# Designing a Nanobody Against a Helix-Turn-Helix Protein

The target is a helix-turn-helix protein from Sphingobacteriaceae.

Target sequence: MTNATGLKIKAIAANIRNKREKKNYTQEYLAYKLSISQNAYSKIELGYTKITLERLFQIAEILEVDAVSLINSD

Starting nanobody, numbered sequentially along the chain: QVQLQESGGGLVQAGGSLRLSCAASGSISRISAMGWYRQAPGKQRELVAAIIGDRITVYANSVKGRFTISRDNAANTVYLQMNSLKPEDTAVYYCNVINQPRPTRYDTYWGQGTQVTVSS

The predicted pose of the binder on its target:
Amino acid sequence: MTNATGLKIKAIAANIRNKREKKNYTQEYLAYKLSISQNAYSKIELGYTKITLERLFQIAEILEVDAVSLINSD
Amino acid sequence: QVQLQESGGGLVQAGGSLRLSCAASGSISRISAMGWYRQAPGKQRELVAAIIGDRITVYANSVKGRFTISRDNAANTVYLQMNSLKPEDTAVYYCNVINQPRPTRYDTYWGQGTQVTVSS
Repeated sequence: MTNATGLKIKAIAANIRNKREKKNYTQEYLAYKLSISQNAYSKIELGYTKITLERLFQIAEILEVDAVSLINSD
Repeated sequence: QVQLQESGGGLVQAGGSLRLSCAASGSISRISAMGWYRQAPGKQRELVAAIIGDRITVYANSVKGRFTISRDNAANTVYLQMNSLKPEDTAVYYCNVINQPRPTRYDTYWGQGTQVTVSS
């Protein structure tokens, strides 16, 4: 999470990828819905960039999942 | 249609404490997150602390051990206890609330901001 030194960015990125793939959504689709480039979106899923809480909840909305499930990978 | 009422800011000497409050009212369904951001002049807004869901807390490294976030779910209110304040903590602090009116929808609300000034 952006500014979220108490959150594991790599784990969150992997959860986002998992949920997107289960929905059969492309990275291009997510990038379009978020109004960012596919390259910028790909960096989110690779854990290369910090993610804001606002962005995390936007992604949860697009994926139709509870945002907590993206943070807790149980 | 959610209104945020912030309070608790002000001027304090270094080493002092302040407690910020932010009460949410209006068309509230389920609040998925509550937290505080801050912005100093000429700097980007940064997350200070947040509660995600009921119990997941996050803190910026610069405030860990000094700031404590807590939430009163019955009052839809979030608190930030700020201890051992430093001049570097001087900023406008913004309450942030994420409301979930439906399972597939999140709405984000921001407070007007409250000034915190820490004198050396």

Every structure here is a computer prediction, and every outcome is calculated from its interface rather than measured.

## 1. Thr104 to Ser

The binder's Thr104, in CDR3, rests against the target's Glu64. What happens when serine takes its place? Predicted affinity holds about level, and the starting design remains the current lead. Serine still reaches Glu64, so threonine's methyl group seems dispensable.

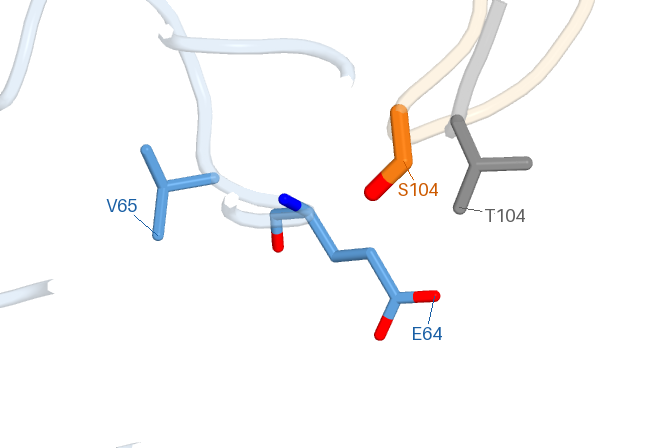
Thr104 to Ser, with the old side chain gray, the new one orange, and target Glu64 and Val65 blue. Dashes in these pictures mark polar contacts in a single prediction; some don't hold up in repeat predictions, and the text doesn't count them.

## 2. Ile52 to Val

In CDR2, Ile52 lies against target Leu53 and Ile71. How does the shorter valine fare? Predicted affinity hardly moves, so isoleucine stays. Valine keeps both partners and adds target Phe57, suggesting that either branched hydrophobic residue suits this patch.

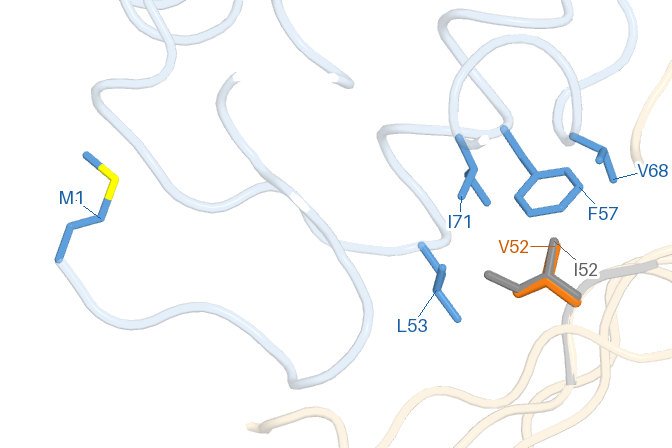
Ile52 to Val, with target Met1, Leu53, Phe57, Val68 and Ile71.

## 3. Asp107 to Glu

Asp107 in CDR3 has no consistent target contact. Does lengthening it to glutamate matter? The two designs are about equal by the score, and the lead stands. Glutamate finds no steady partner either.

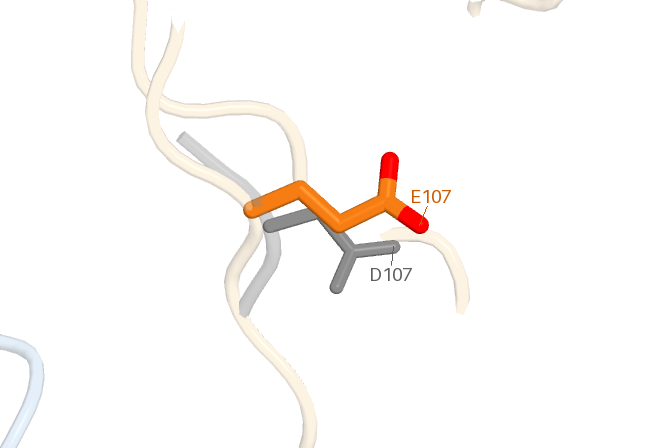
Asp107 to Glu, with no target residue near enough to show.

## 4. Ser32 to Trp and Ile56 to Phe

CDR1's Ser32 meets target Phe57, while CDR2's Ile56 meets target Ile71. What if both become aromatic? Predicted affinity falls, and the pair is dropped. The binder can no longer be placed reliably. Crowding is plausible, but either substitution could be responsible.

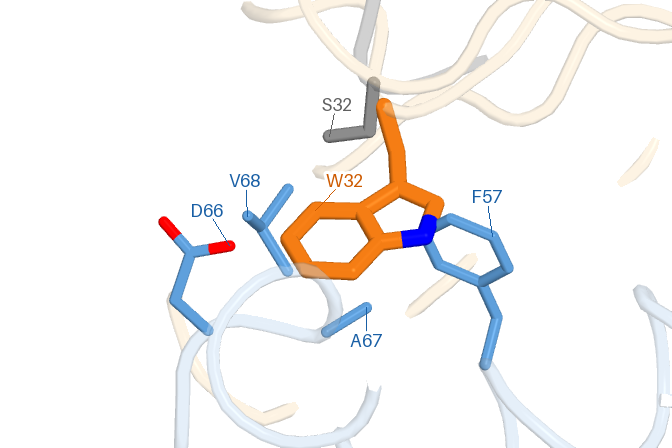
Ser32 to Trp, overlaid on the earlier pose, with target Phe57, Asp66, Ala67 and Val68.

## 5. Arg105 to Gly

Arg105 in CDR3 forms a salt bridge with target Glu61. What does glycine do here? Predicted affinity decreases, so arginine stays. The model settles on no clear binding position, perhaps because glycine removes the charge pairing and loosens the loop.

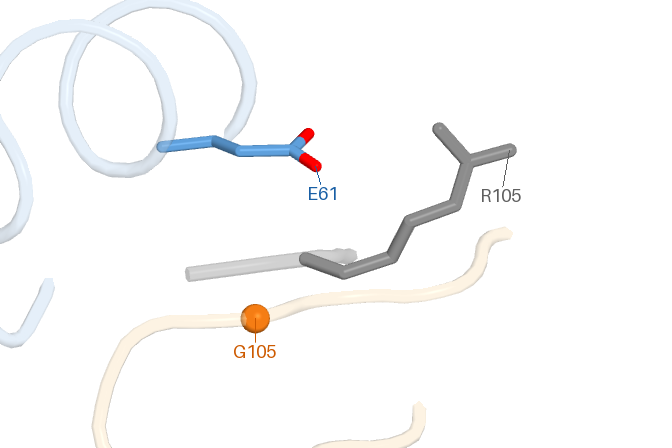
Arg105 to Gly, with target Glu61.

## 6. Ile56 to Val and Thr104 to Lys

Binder residues Ile56 and Thr104 touch target Ile71 and Glu64, respectively. What comes of shortening one and charging the other? Predicted affinity is much the same, and neither substitution is kept.

Val56 only grazes target Ile71 and Asn72. Lys104 lies along target Glu64 and Val65 and hydrogen-bonds to the Glu64 backbone, while framework Tyr37 gains a bond to the target's Leu53 backbone. Gains and losses may cancel.

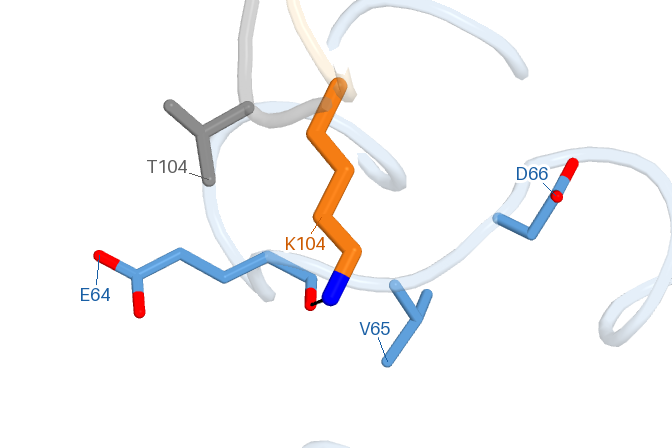
Thr104 to Lys, with target Glu64, Val65 and Asp66.

## 7. Gly53 to Val and Tyr106 to Leu

CDR2's Gly53 brushes target Val68. CDR3's Tyr106 sits against target Phe57, Ala60 and Glu61 and hydrogen-bonds to the Ala67 backbone. How do valine and leucine compare? This design is inferior by the score and is set aside. Its placement is uncertain; losing tyrosine's ring and hydroxyl could matter, as could adding bulk at binder position 53.

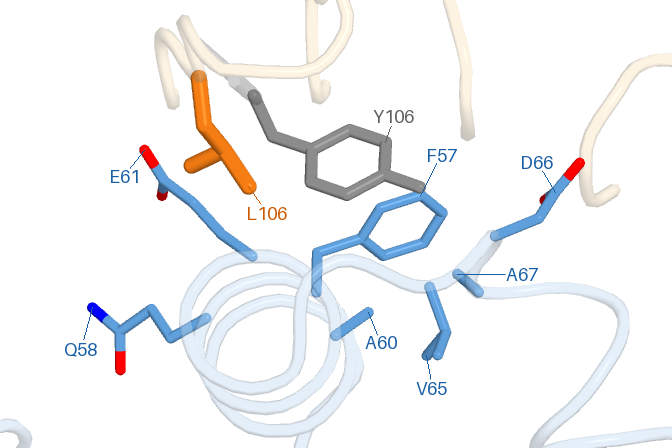
Tyr106 to Leu, with target residues including Phe57, Ala60, Glu61 and Ala67.

## 8. Ser32 to Gly and Tyr59 to Ser

The binder's Ser32 contacts target Phe57, and CDR2's Tyr59 skims target Thr5 and Gly6. What follows from trimming both? Predicted affinity barely changes, leaving the lead in place.

Gly32 and Ser59 only graze Phe57 and Thr5, respectively. The binder gains packing through Ile56, Ile98 and Gln100, which may offset losing its Leu47 contact and Tyr106's bond to target Ala67.

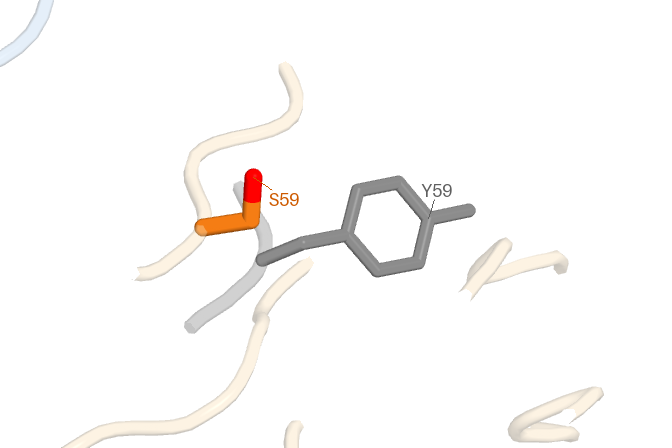
Tyr59 to Ser, with no target residue close enough to draw.

## 9. Ile31 to Ser

Ile31 in CDR1 has no steady partner on the target. Does a small polar residue make a difference? Predicted affinity rises sharply, and this design becomes the current lead.

Ser31 rests against target Asp66. In CDR3, Ile98 gains contact with target Leu53 and Glu54, and Gln100 with target Phe57, although Tyr106 loses its bond to the target's Ala67 backbone. The smaller side chain probably lets the binder settle more snugly.

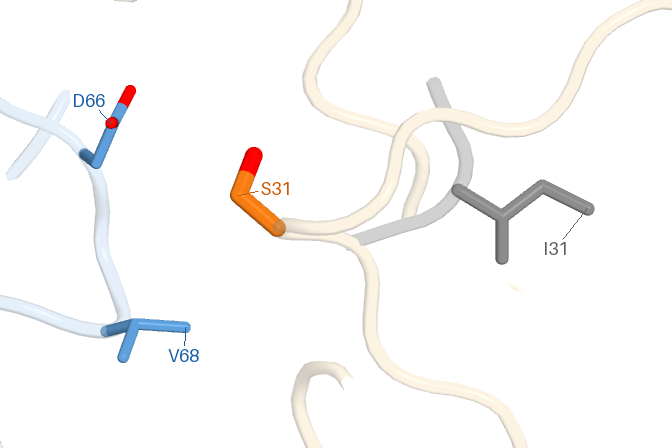
Ile31 to Ser, with the old binder overlaid on the new pose, beside target Asp66 and Val68.

## 10. Thr104 to Ser

In the current lead, Thr104 still touches target Glu64. Does serine behave differently in this setting? Predicted affinity is again essentially unchanged, and threonine stays. Serine preserves the contact, which apparently needs no methyl group.

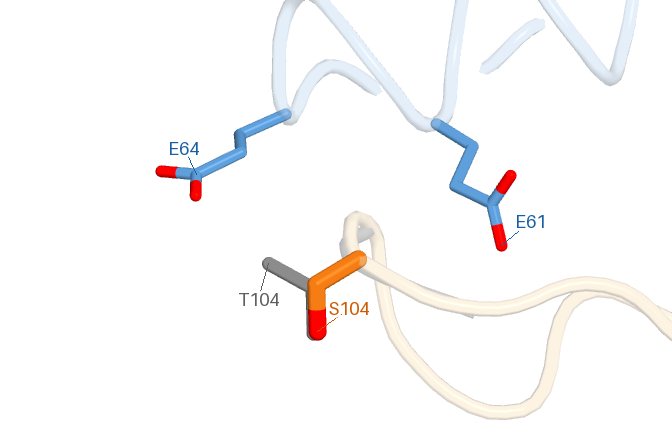
Thr104 to Ser, with target Glu61 and Glu64.

## 11. Ile52 to Thr and Tyr59 to Asn

The binder's Ile52 contacts target Leu53 and Ile71, and its Tyr59 now shares a backbone-to-backbone hydrogen bond with target Thr5. What do two smaller polar residues bring? Predicted affinity is far lower, and both are discarded. No dependable pose emerges. Since valine was tolerated at position 52 earlier, threonine's polarity is a suspect, but its effect cannot be separated from that of Asn59.

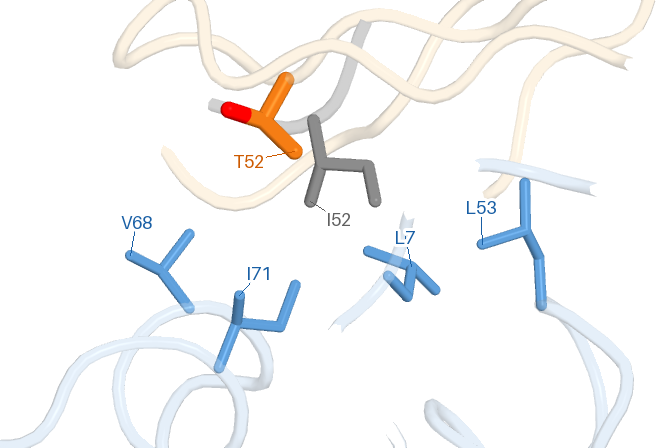
Ile52 to Thr, overlaid on the earlier pose, with target Leu7, Leu53, Val68 and Ile71.

## 12. Asp107 to Tyr and Thr108 to Asn

In CDR3, Asp107 lacks a steady contact, while Thr108 hydrogen-bonds to target Glu54. What happens with tyrosine and asparagine there? Predicted affinity increases, and both substitutions pass into the new lead.

Tyr107 has no steady partner either, and Asn108 keeps the Glu54 bond. The gains lie nearby: target Glu61 forms a salt bridge with binder Arg105 and a hydrogen bond with the binder's Tyr106 backbone. Removing a negative charge near this acidic surface may help, though neither substitution is tested alone.

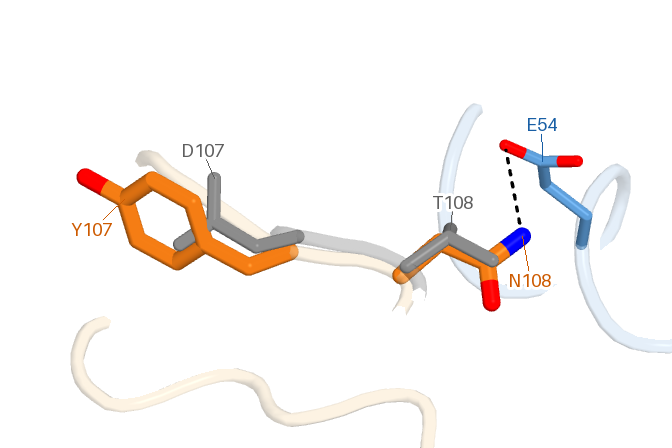
Asp107 to Tyr and Thr108 to Asn, with target Glu54.

## 13. Gln100 to Met

The binder's Gln100 now touches target Phe57 and Asp66 and hydrogen-bonds to the backbones of Val65 and Ala67. How does methionine, similar in size but nonpolar, compare? Predicted affinity falls, so glutamine stays. Methionine lies against target Phe57, Ala60 and Glu61, but this packing apparently cannot replace the hydrogen bonds.

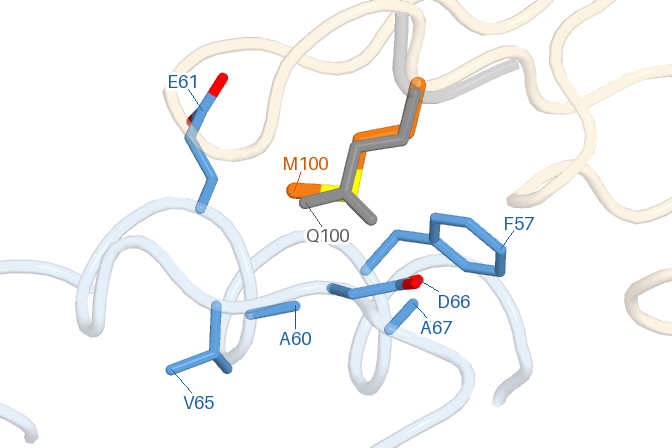
Gln100 to Met, with target Phe57, Ala60, Glu61, Val65, Asp66 and Ala67.

## 14. Gly53 to Asn and Pro103 to Ser

The binder's Gly53 just reaches target Val68, and CDR3's Pro103 rests on target Glu64 and Val65. Where does replacing both leave us? The design is inferior by the score, and the lead holds.

Asn53 makes fuller contact with Val68, while Ser103 retains only Val65. Binder Ser31 loses its contact with target Asp66 and a bond to the Ala67 backbone, and binder Ile52 loses target Leu53. Added bulk may displace the binder, or losing proline may relax CDR3.

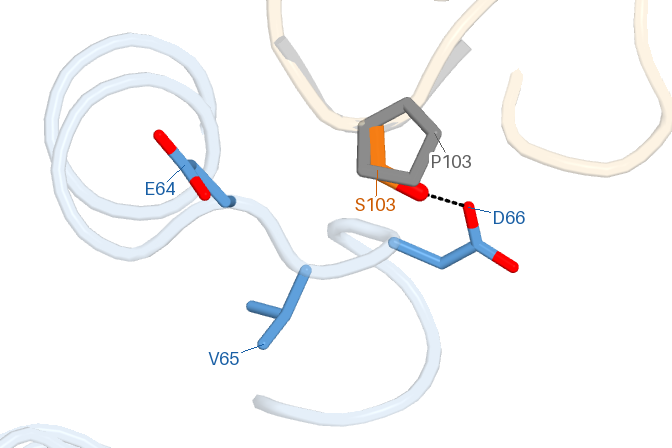
Pro103 to Ser, with target Glu64, Val65 and Asp66.

## 15. Ser31 to Ile

The binder's Ser31 touches target Asp66 and hydrogen-bonds to the Ala67 backbone. With CDR3 altered, what does restoring isoleucine do? Predicted affinity decreases steeply, and serine is retained. The binder has no reliable placement, supporting the idea that this spot suits a small polar side chain.

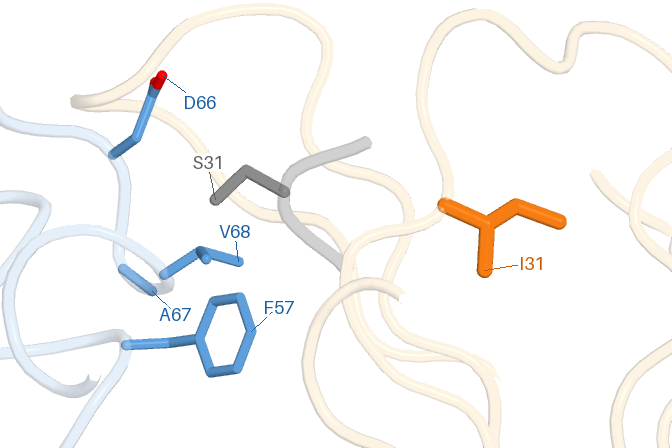
Ser31 to Ile, overlaid on the earlier pose, with target Phe57, Asp66, Ala67 and Val68.

## 16. Ile56 to Arg and Asn108 to Tyr

Binder Ile56 leans on target Ile71, and binder Asn108 hydrogen-bonds to target Glu54. How do larger residues fare? Predicted affinity is much lower, so neither is adopted.

Arg56 still touches Ile71 but brings its positive charge against target Lys8, and Tyr108 scarcely reaches Glu54. Binder Ile98 loses its packing against Glu54, Tyr106 its hydrogen bond there, and Arg105 its salt bridge. Repulsion and a disturbed CDR3 may both contribute.

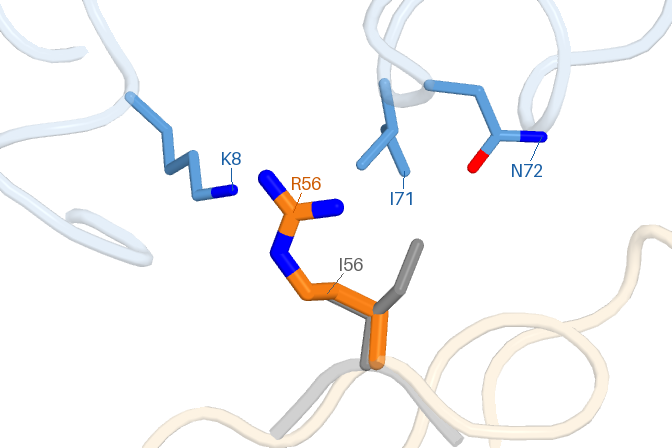
Ile56 to Arg, with target Lys8, Ile71 and Asn72.

## What does this target want from a binder?

Design 12 is the best overall, carrying Ile31 to Ser, Asp107 to Tyr and Thr108 to Asn. Its predicted affinity is far higher than the starting design's, and its interface is modelled with moderate confidence.

Final sequence: QVQLQESGGGLVQAGGSLRLSCAASGSISRSSAMGWYRQAPGKQRELVAAIIGDRITVYANSVKGRFTISRDNAANTVYLQMNSLKPEDTAVYYCNVINQPRPTRYYNYWGQGTQVTVSS

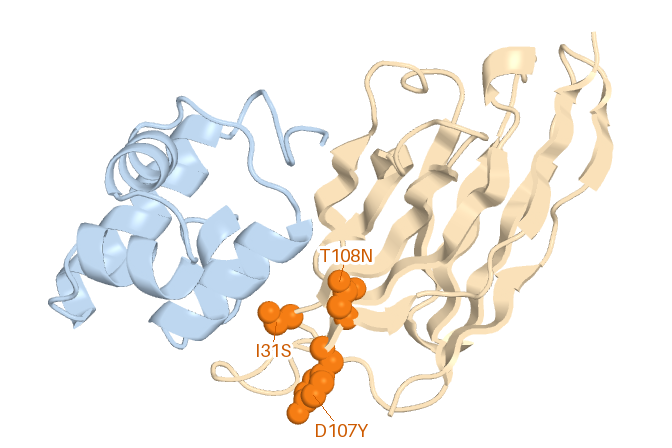
The final complex, with the target pale blue, the binder pale orange, and side chains that differ from the start as orange spheres.

The predictions favor hydrogen bonds to the target's Val65 to Ala67 backbone, supplied by a small serine at binder position 31 and glutamine at 100. They favor hydrophobic cover for target Leu53, Phe57 and Ile71, here from binder Ala33, Ile52, Ile56 and Ile98. The target's acidic Glu54 and Glu61 suit the binder's positive Arg105, aromatic Tyr106 and a compact hydrogen-bonding residue at 108. Binder position 104 tolerates threonine, serine or lysine.

The predictions disfavor isoleucine at binder position 31, methionine at 100 and glycine at 105. Less certainly, because the evidence comes from paired substitutions, they argue against extra bulk at 32, 53, 56 or 108, polarity at 52, replacing Pro103 or Tyr106, and positive charge beside the target's Lys8.